The site on this YdhG-like domain-containing protein poses a problem of mixed chemistry: a binder must cover aromatic and aliphatic side chains while accommodating basic residues and the polar groups of exposed loops.

The target sequence is: MAYNQKTLPSESDVREFIEQVEHPRKREDAWRLVELFTEETGEPPVMWGDSIIGFGQYHYQYPSGHEGRAPLAGFSPRKSAISLYFATGDDEGRQALLADFGKHKTGKACVYINKLEDVDEDVLRKLIVRSVVFLQDLYPDPS

The starting design is a 92-residue minibinder: GEQEIMKELEAKQEKVLEKFKKVETKEEAEEIKKLAEEILEFVKKHGSKKMMKIHFPFMDQMIPVDADDDKAEEYFEMIMDPLAEAHKILLQ

Here is the predicted structure of the unmutated complex.
Amino acid sequence: MAYNQKTLPSESDVREFIEQVEHPRKREDAWRLVELFTEETGEPPVMWGDSIIGFGQYHYQYPSGHEGRAPLAGFSPRKSAISLYFATGDDEGRQALLADFGKHKTGKACVYINKLEDVDEDVLRKLIVRSVVFLQDLYPDPS
Amino acid sequence: GEQEIMKELEAKQEKVLEKFKKVETKEEAEEIKKLAEEILEFVKKHGSKKMMKIHFPFMDQMIPVDADDDKAEEYFEMIMDPLAEAHKILLQ
Repeated sequence: MAYNQKTLPSESDVREFIEQVEHPRKREDAWRLVELFTEETGEPPVMWGDSIIGFGQYHYQYPSGHEGRAPLAGFSPRKSAISLYFATGDDEGRQALLADFGKHKTGKACVYINKLEDVDEDVLRKLIVRSVVFLQDLYPDPS
Repeated sequence: GEQEIMKELEAKQEKVLEKFKKVETKEEAEEIKKLAEEILEFVKKHGSKKMMKIHFPFMDQMIPVDADDDKAEEYFEMIMDPLAEAHKILLQ
């Protein structure tokens, strides 16, 4: 399986993916999340791999010459939860926002929620912005 | 030098990624976690601001691709434990 032959990101792939999510509430939550992430990132939704809806991108390079791209922020409606992917680590700013976020579970690299109704959307917007700012600072666009 | 240290970190990361792609058992996940602990110790010893530029995308690449694979999610969280700690160190 060669990763460079599989997917070209597109919004049509995102619609097809969300429409295949079996649980109606997860489909509704996914579309609302697309709105929230689009508004805060200024970027369209794009499929990354089979299940991640990502927004924006950054470019990374390894010493060996390997390189790639990844989203600035994103989410995945998964079997047992909705996974939220934010770039920032577990610092005091992130912790303060999560304290006001609502019902969630913090994983080692992502945040899990059962449904969007359980959480504060204004806090979610701030978490998205923090991810974008962190990555843009770490990987400034070439001029 | 620093270039050699960064290449050694990359090599350790590649080993974790390759093994994680093939993980099927908890025992295999525990072995991969030990490799991730080696990365944490490497970061504690040699850590620099530059390491974040390859450490974060490495963690990002670990995210399981199959939304329905609960075992992959469980193993991901196990292996991510020492890697998230390394991330915290590099944030400082």

All structures and binding outcomes here are computed predictions, not measurements. Each mutation is made in the binder, on the running best, and is carried forward only if it improves on that design.

Round 1 puts isoleucine in place of Phe76, a helix 4 residue resting against target Ala109. With this mutation, the complex is predicted to be about as stable as before, and the starting design stays. Ile76 only grazes Ala109, and among other changes the salt bridge from binder Glu73 to target Arg78 disappears. An aromatic ring seems dispensable here.

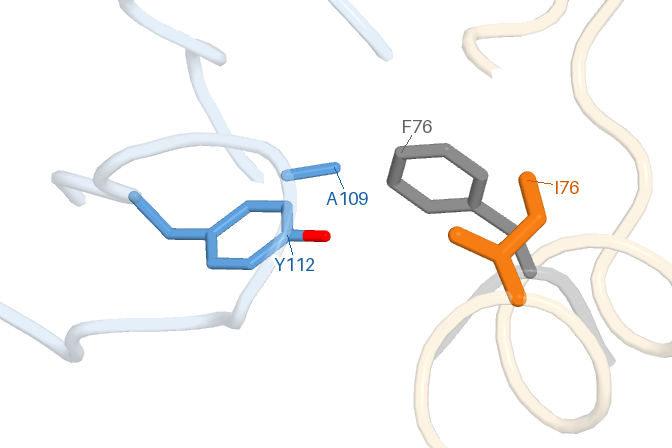
Isoleucine (orange) in place of Phe76 (gray), with target Ala109 and Tyr112 in blue. The close-ups each come from a single predicted structure, whose polar contacts are dashed; the discussion ignores those that don't recur across predictions.

Round 2 tries alanine in place of Asp68, a loop residue in glancing contact with target Lys79. Predicted binding strength is lower than for the running best. Ala68 makes no lasting contact, the pose shifts, and binder Asp66 loses its backbone hydrogen bond to target Arg78 while approaching the like-charged target Asp50. Asp68 may help to position the loop.

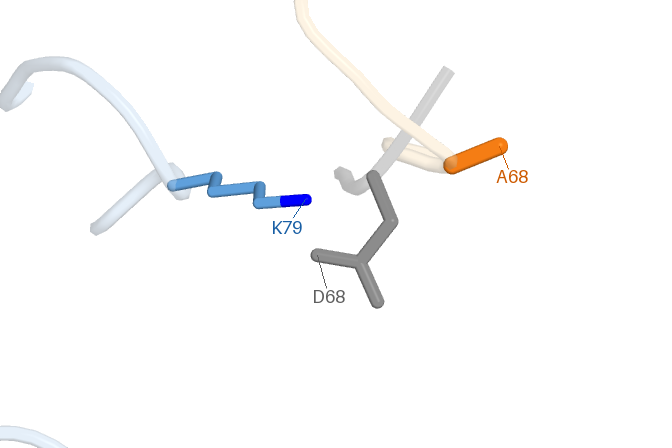
Alanine in place of Asp68, with target Lys79.

Round 3 sets leucine in place of Lys53, which lies in helix 3 against target Leu138 and Tyr139 and hydrogen-bonds to the latter through its backbone. In silico, affinity improves, and this variant becomes the running best. Leu53 keeps those contacts, although binder Met52 leaves target Phe134. Leucine probably covers this hydrophobic patch without the cost of partly burying a charge.

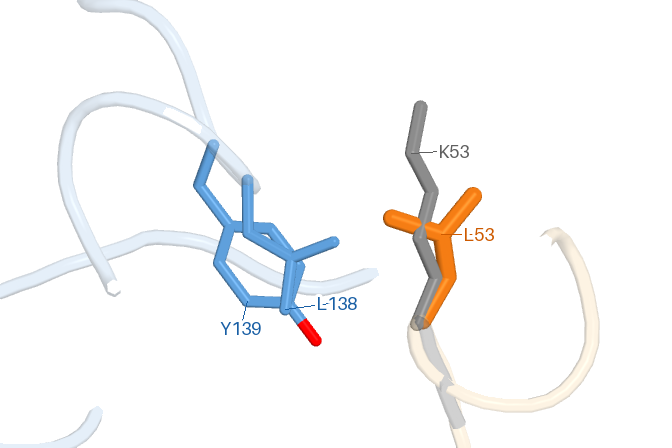
Leucine in place of Lys53, with target Leu138 and Tyr139.

Round 4 introduces tryptophan in place of Met52, a helix 3 residue touching target Leu138. The mutation is predicted to leave a far weaker binder. Trp52 reaches target Phe134 and Tyr139 as well as Leu138, while binder Glu10 loses contact with target Pro63. The rigid indole may gain its partners at the expense of the fit elsewhere.

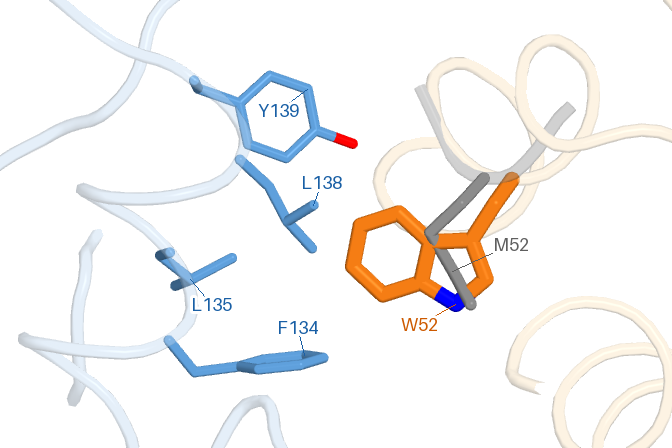
Tryptophan in place of Met52, with target Phe134, Leu135, Leu138 and Tyr139.

Round 5 tests valine in place of Ile54, which meets target Tyr62 and Pro63 from helix 3. Assuming the binder acquires it, the complex is expected to be less stable. Val54 retains only Tyr62, and binder Glu10 also parts from Pro63. The extra carbon of isoleucine is probably needed to fill the space against this target loop.

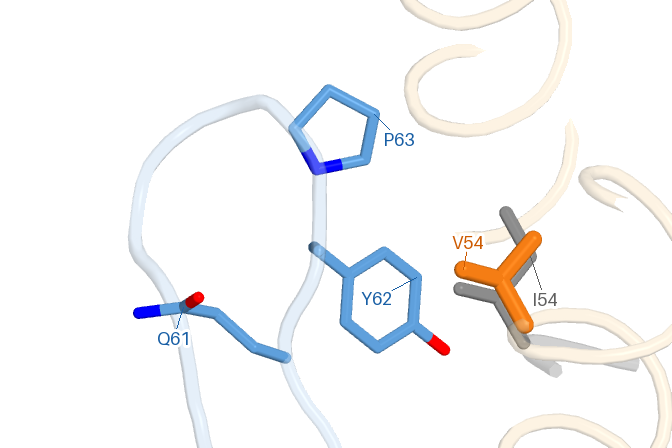
Valine in place of Ile54, with target Gln61, Tyr62 and Pro63.

Round 6 puts phenylalanine in place of Leu17, a helix 1 residue with no persistent target contact. Modelled binding strength falls below that of the running best. Phe17 touches target Met1 and the binder shifts, suggesting that the larger ring disturbs how it sits.

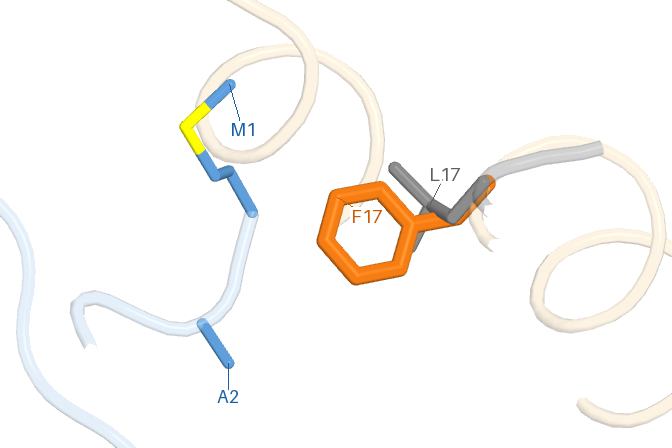
Phenylalanine in place of Leu17, with target Met1 and Ala2.

Round 7 tries tyrosine in place of Pro64, a loop residue whose backbone hydrogen-bonds to target Arg78. Computed affinity declines sharply. The variant cannot be placed reliably on the target, so its contacts are unknown. Proline restricts the backbone and may hold the loop in the shape that its hydrogen bonds require.

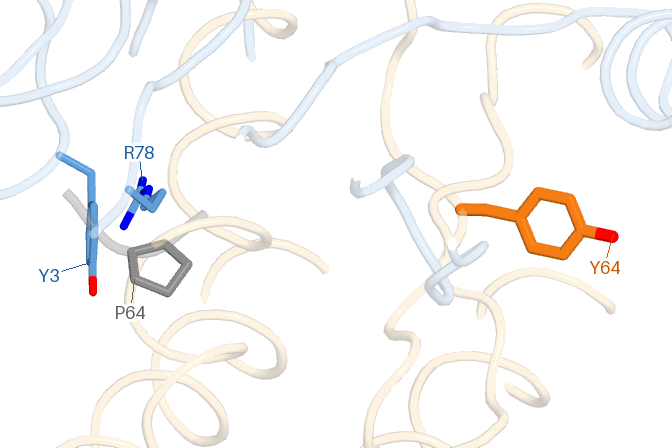
Tyrosine in place of Pro64, laid onto the earlier design's pose, with target Tyr3 and Arg78.

Round 8 sets lysine in place of Glu10. This helix 1 glutamate lies against target Tyr62, Pro63 and Ser64, and hydrogen-bonds to the serine's backbone and side chain. The mutation leaves a much weaker binder in the prediction. Lys10 touches only Tyr62, and the likely cause of the drop is that its ammonium group cannot accept the hydrogen bonds a carboxylate does.

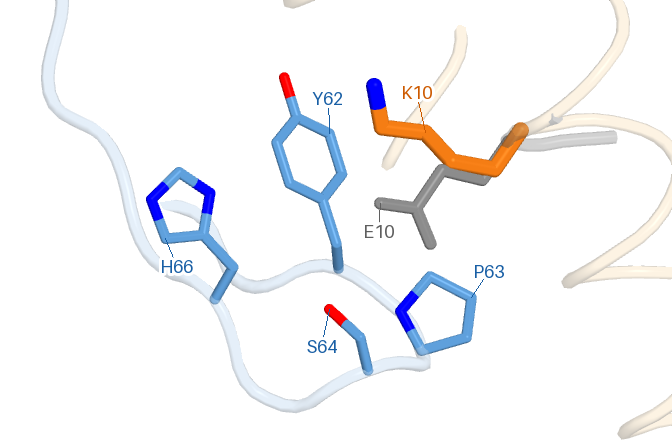
Lysine in place of Glu10, with target Tyr62, Pro63, Ser64 and His66.

Round 9 introduces leucine in place of Phe20, in helix 1 and without a regular partner on the target. With this change, the complex is predicted to be far less stable. No dependable pose emerges, and interface contacts do not explain the loss. The ring may support the binder's own fold.

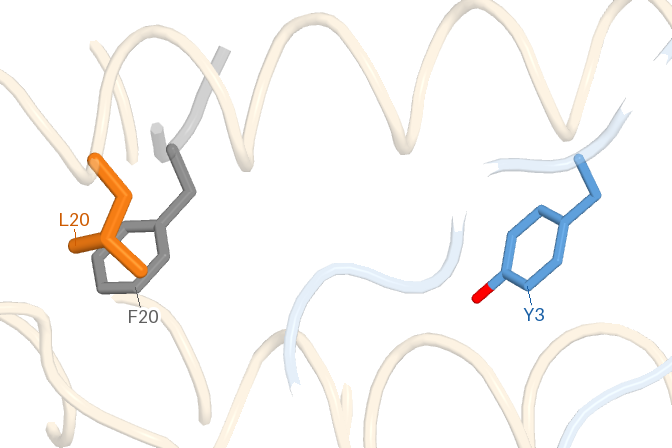
Leucine in place of Phe20, with target Tyr3.

Round 10 tests tryptophan in place of Asp81, which leans on target Lys108 from helix 4 and forms a salt bridge with it. Predicted binding strength is lower than for the running best. Trp81 still touches the lysine, and binder Pro57 gains contact with target Tyr139, but neither appears to compensate for the missing charge pair.

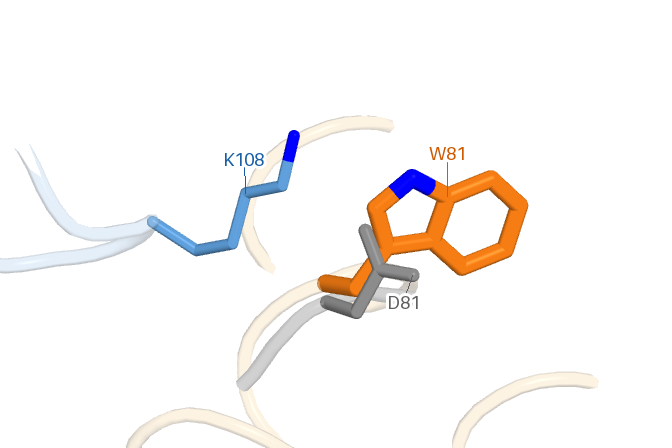
Tryptophan in place of Asp81, with target Lys108.

Round 11 puts methionine in place of Pro57, a helix 3 residue seated against target Tyr60. In silico, affinity drops steeply. The binding geometry is too uncertain to assign contacts. Proline's compact ring may suit the tyrosine, shape this stretch of helix, or both.

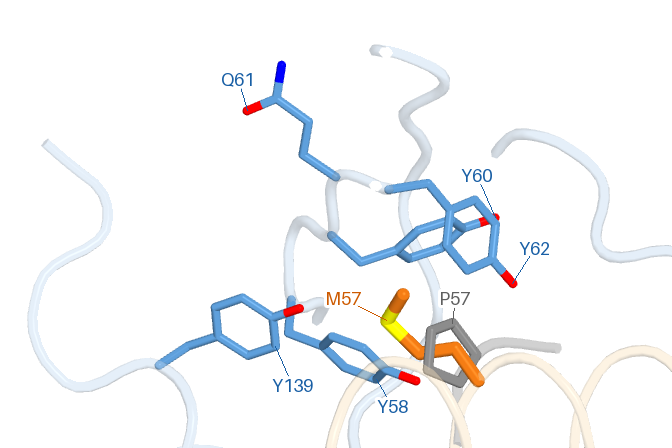
Methionine in place of Pro57, with target Tyr58, Tyr60, Gln61, Tyr62 and Tyr139.

Round 12 tries histidine in place of Glu10, the helix 1 residue that touches target Tyr62 through Ser64 and hydrogen-bonds to the serine. The expected result is a weaker binder. His10 keeps Tyr62 and Pro63 but loses Ser64. Retaining Pro63 may make it less damaging than lysine, and both variants point to the value of the serine hydrogen bonds.

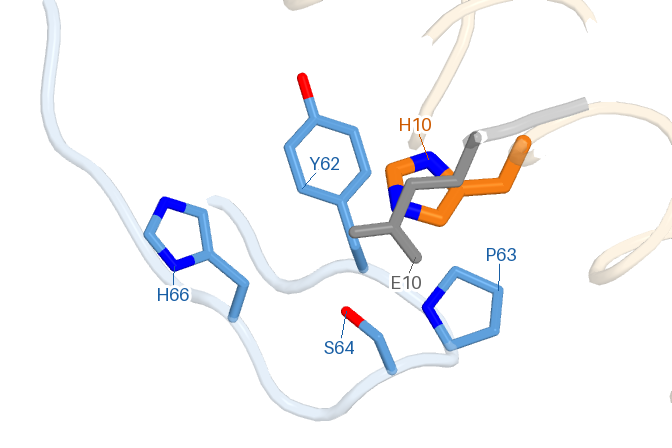
Histidine in place of Glu10, with target Tyr62, Pro63, Ser64 and His66.

Round 13 sets valine in place of Met6, which just brushes target Pro63 from helix 1. Assuming this mutation, the modelled complex is much less stable. Val6 settles against Pro63, but the pose moves and binder Glu10 loses its contact with that proline. A short, β-branched side chain may pull the helix out of alignment.

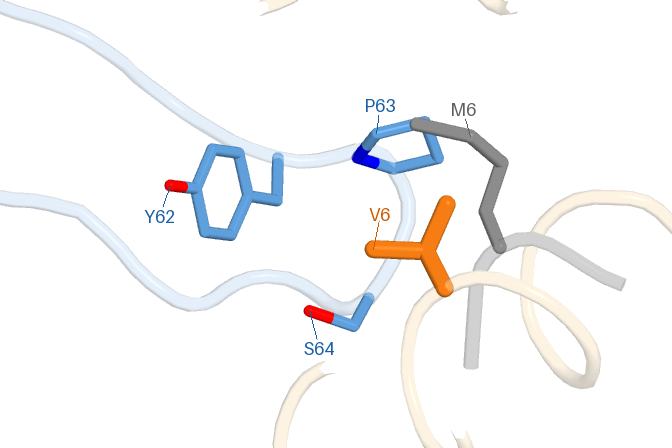
Valine in place of Met6, with target Tyr62, Pro63 and Ser64.

Round 14 introduces valine in place of Phe56, a helix 3 residue contacting target Tyr58, Ala87 and Leu135. Predicted binding strength is higher, and the variant, which also carries Leu53, becomes the running best. Val56 lies against target Phe134 and Leu138 instead, and binder Met6 now engages target Pro63. The smaller side chain may let the binder sit more comfortably against the target helix.

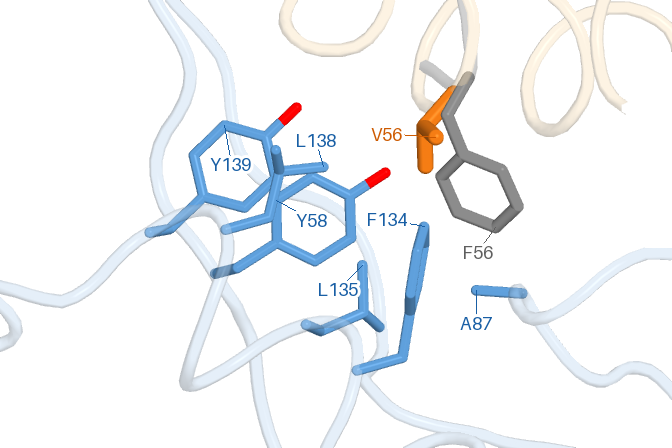
Valine in place of Phe56, with target Tyr58, Ala87, Phe134, Leu135, Leu138 and Tyr139.

Round 15 tests isoleucine in place of Leu53, which covers target Leu138 and Tyr139 from helix 3 and makes a backbone hydrogen bond to the tyrosine. Computed affinity falls far below that of the running best. No trustworthy pose is found. Since leucine outperforms both lysine and its own isomer, shape seems to matter alongside hydrophobicity, perhaps because β-branching crowds the helix here.

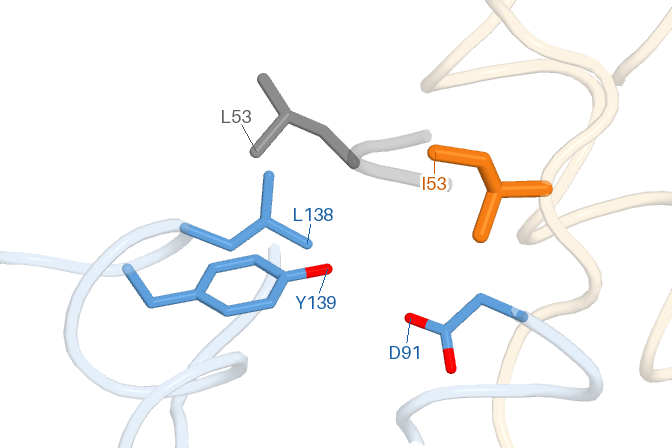
Isoleucine in place of Leu53, laid onto the earlier design's pose, with target Asp91, Leu138 and Tyr139.

Round 16 puts glutamine in place of Pro64, the loop residue with a backbone hydrogen bond to target Arg78. This is predicted to leave a far weaker binder. Its placement on the target is unresolved. A flexible polar residue fares as poorly as tyrosine, which suggests that losing proline's backbone constraint is the shared cause.

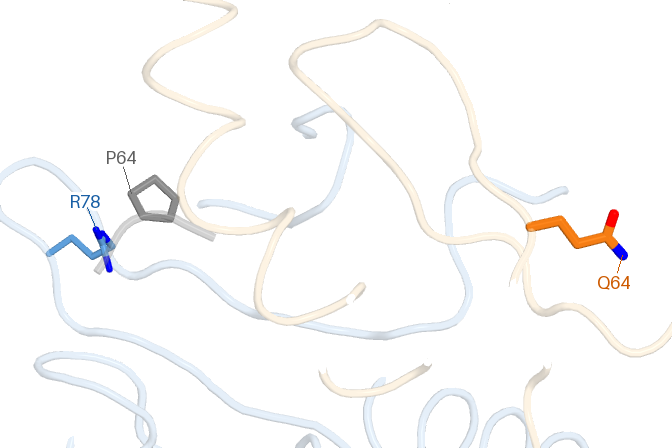
Glutamine in place of Pro64, laid onto the earlier design's pose, with target Arg78.

The best design overall carries leucine in place of Lys53 and valine in place of Phe56. It is predicted to bind far better than the start, and its interface is modelled with confidence.

Its sequence is: GEQEIMKELEAKQEKVLEKFKKVETKEEAEEIKKLAEEILEFVKKHGSKKMMLIHVPFMDQMIPVDADDDKAEEYFEMIMDPLAEAHKILLQ

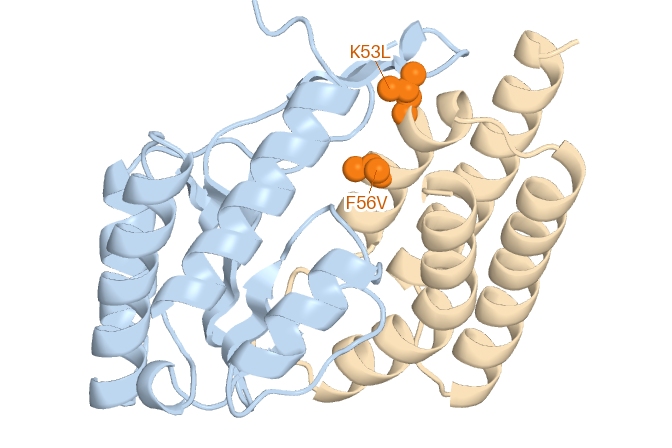
The whole final complex, with the target pale blue, the binder pale orange, and binder Leu53 and Val56 as orange spheres.

The predictions favor a binder that meets the target's Phe134, Leu138 and Tyr139 patch with modest hydrophobic side chains: methionine at 52, leucine at 53 and valine at 56. Against target Tyr60 through Ser64, they favor binder Met6, Ile54 and Pro57 for packing and Glu10 as a hydrogen-bond acceptor. They also favor binder Pro64 and Asp68 in the loop beside target Arg78 and Lys79, and an acidic residue at binder position 81 opposite target Lys108. Binder position 76 accepts either phenylalanine or isoleucine. The binder changes to avoid are added bulk at 17 or 52, β-branching at 6 or 53, smaller side chains at 20 or 54, and loss of the prolines at 57 and 64 or the carboxylates at 10, 68 and 81.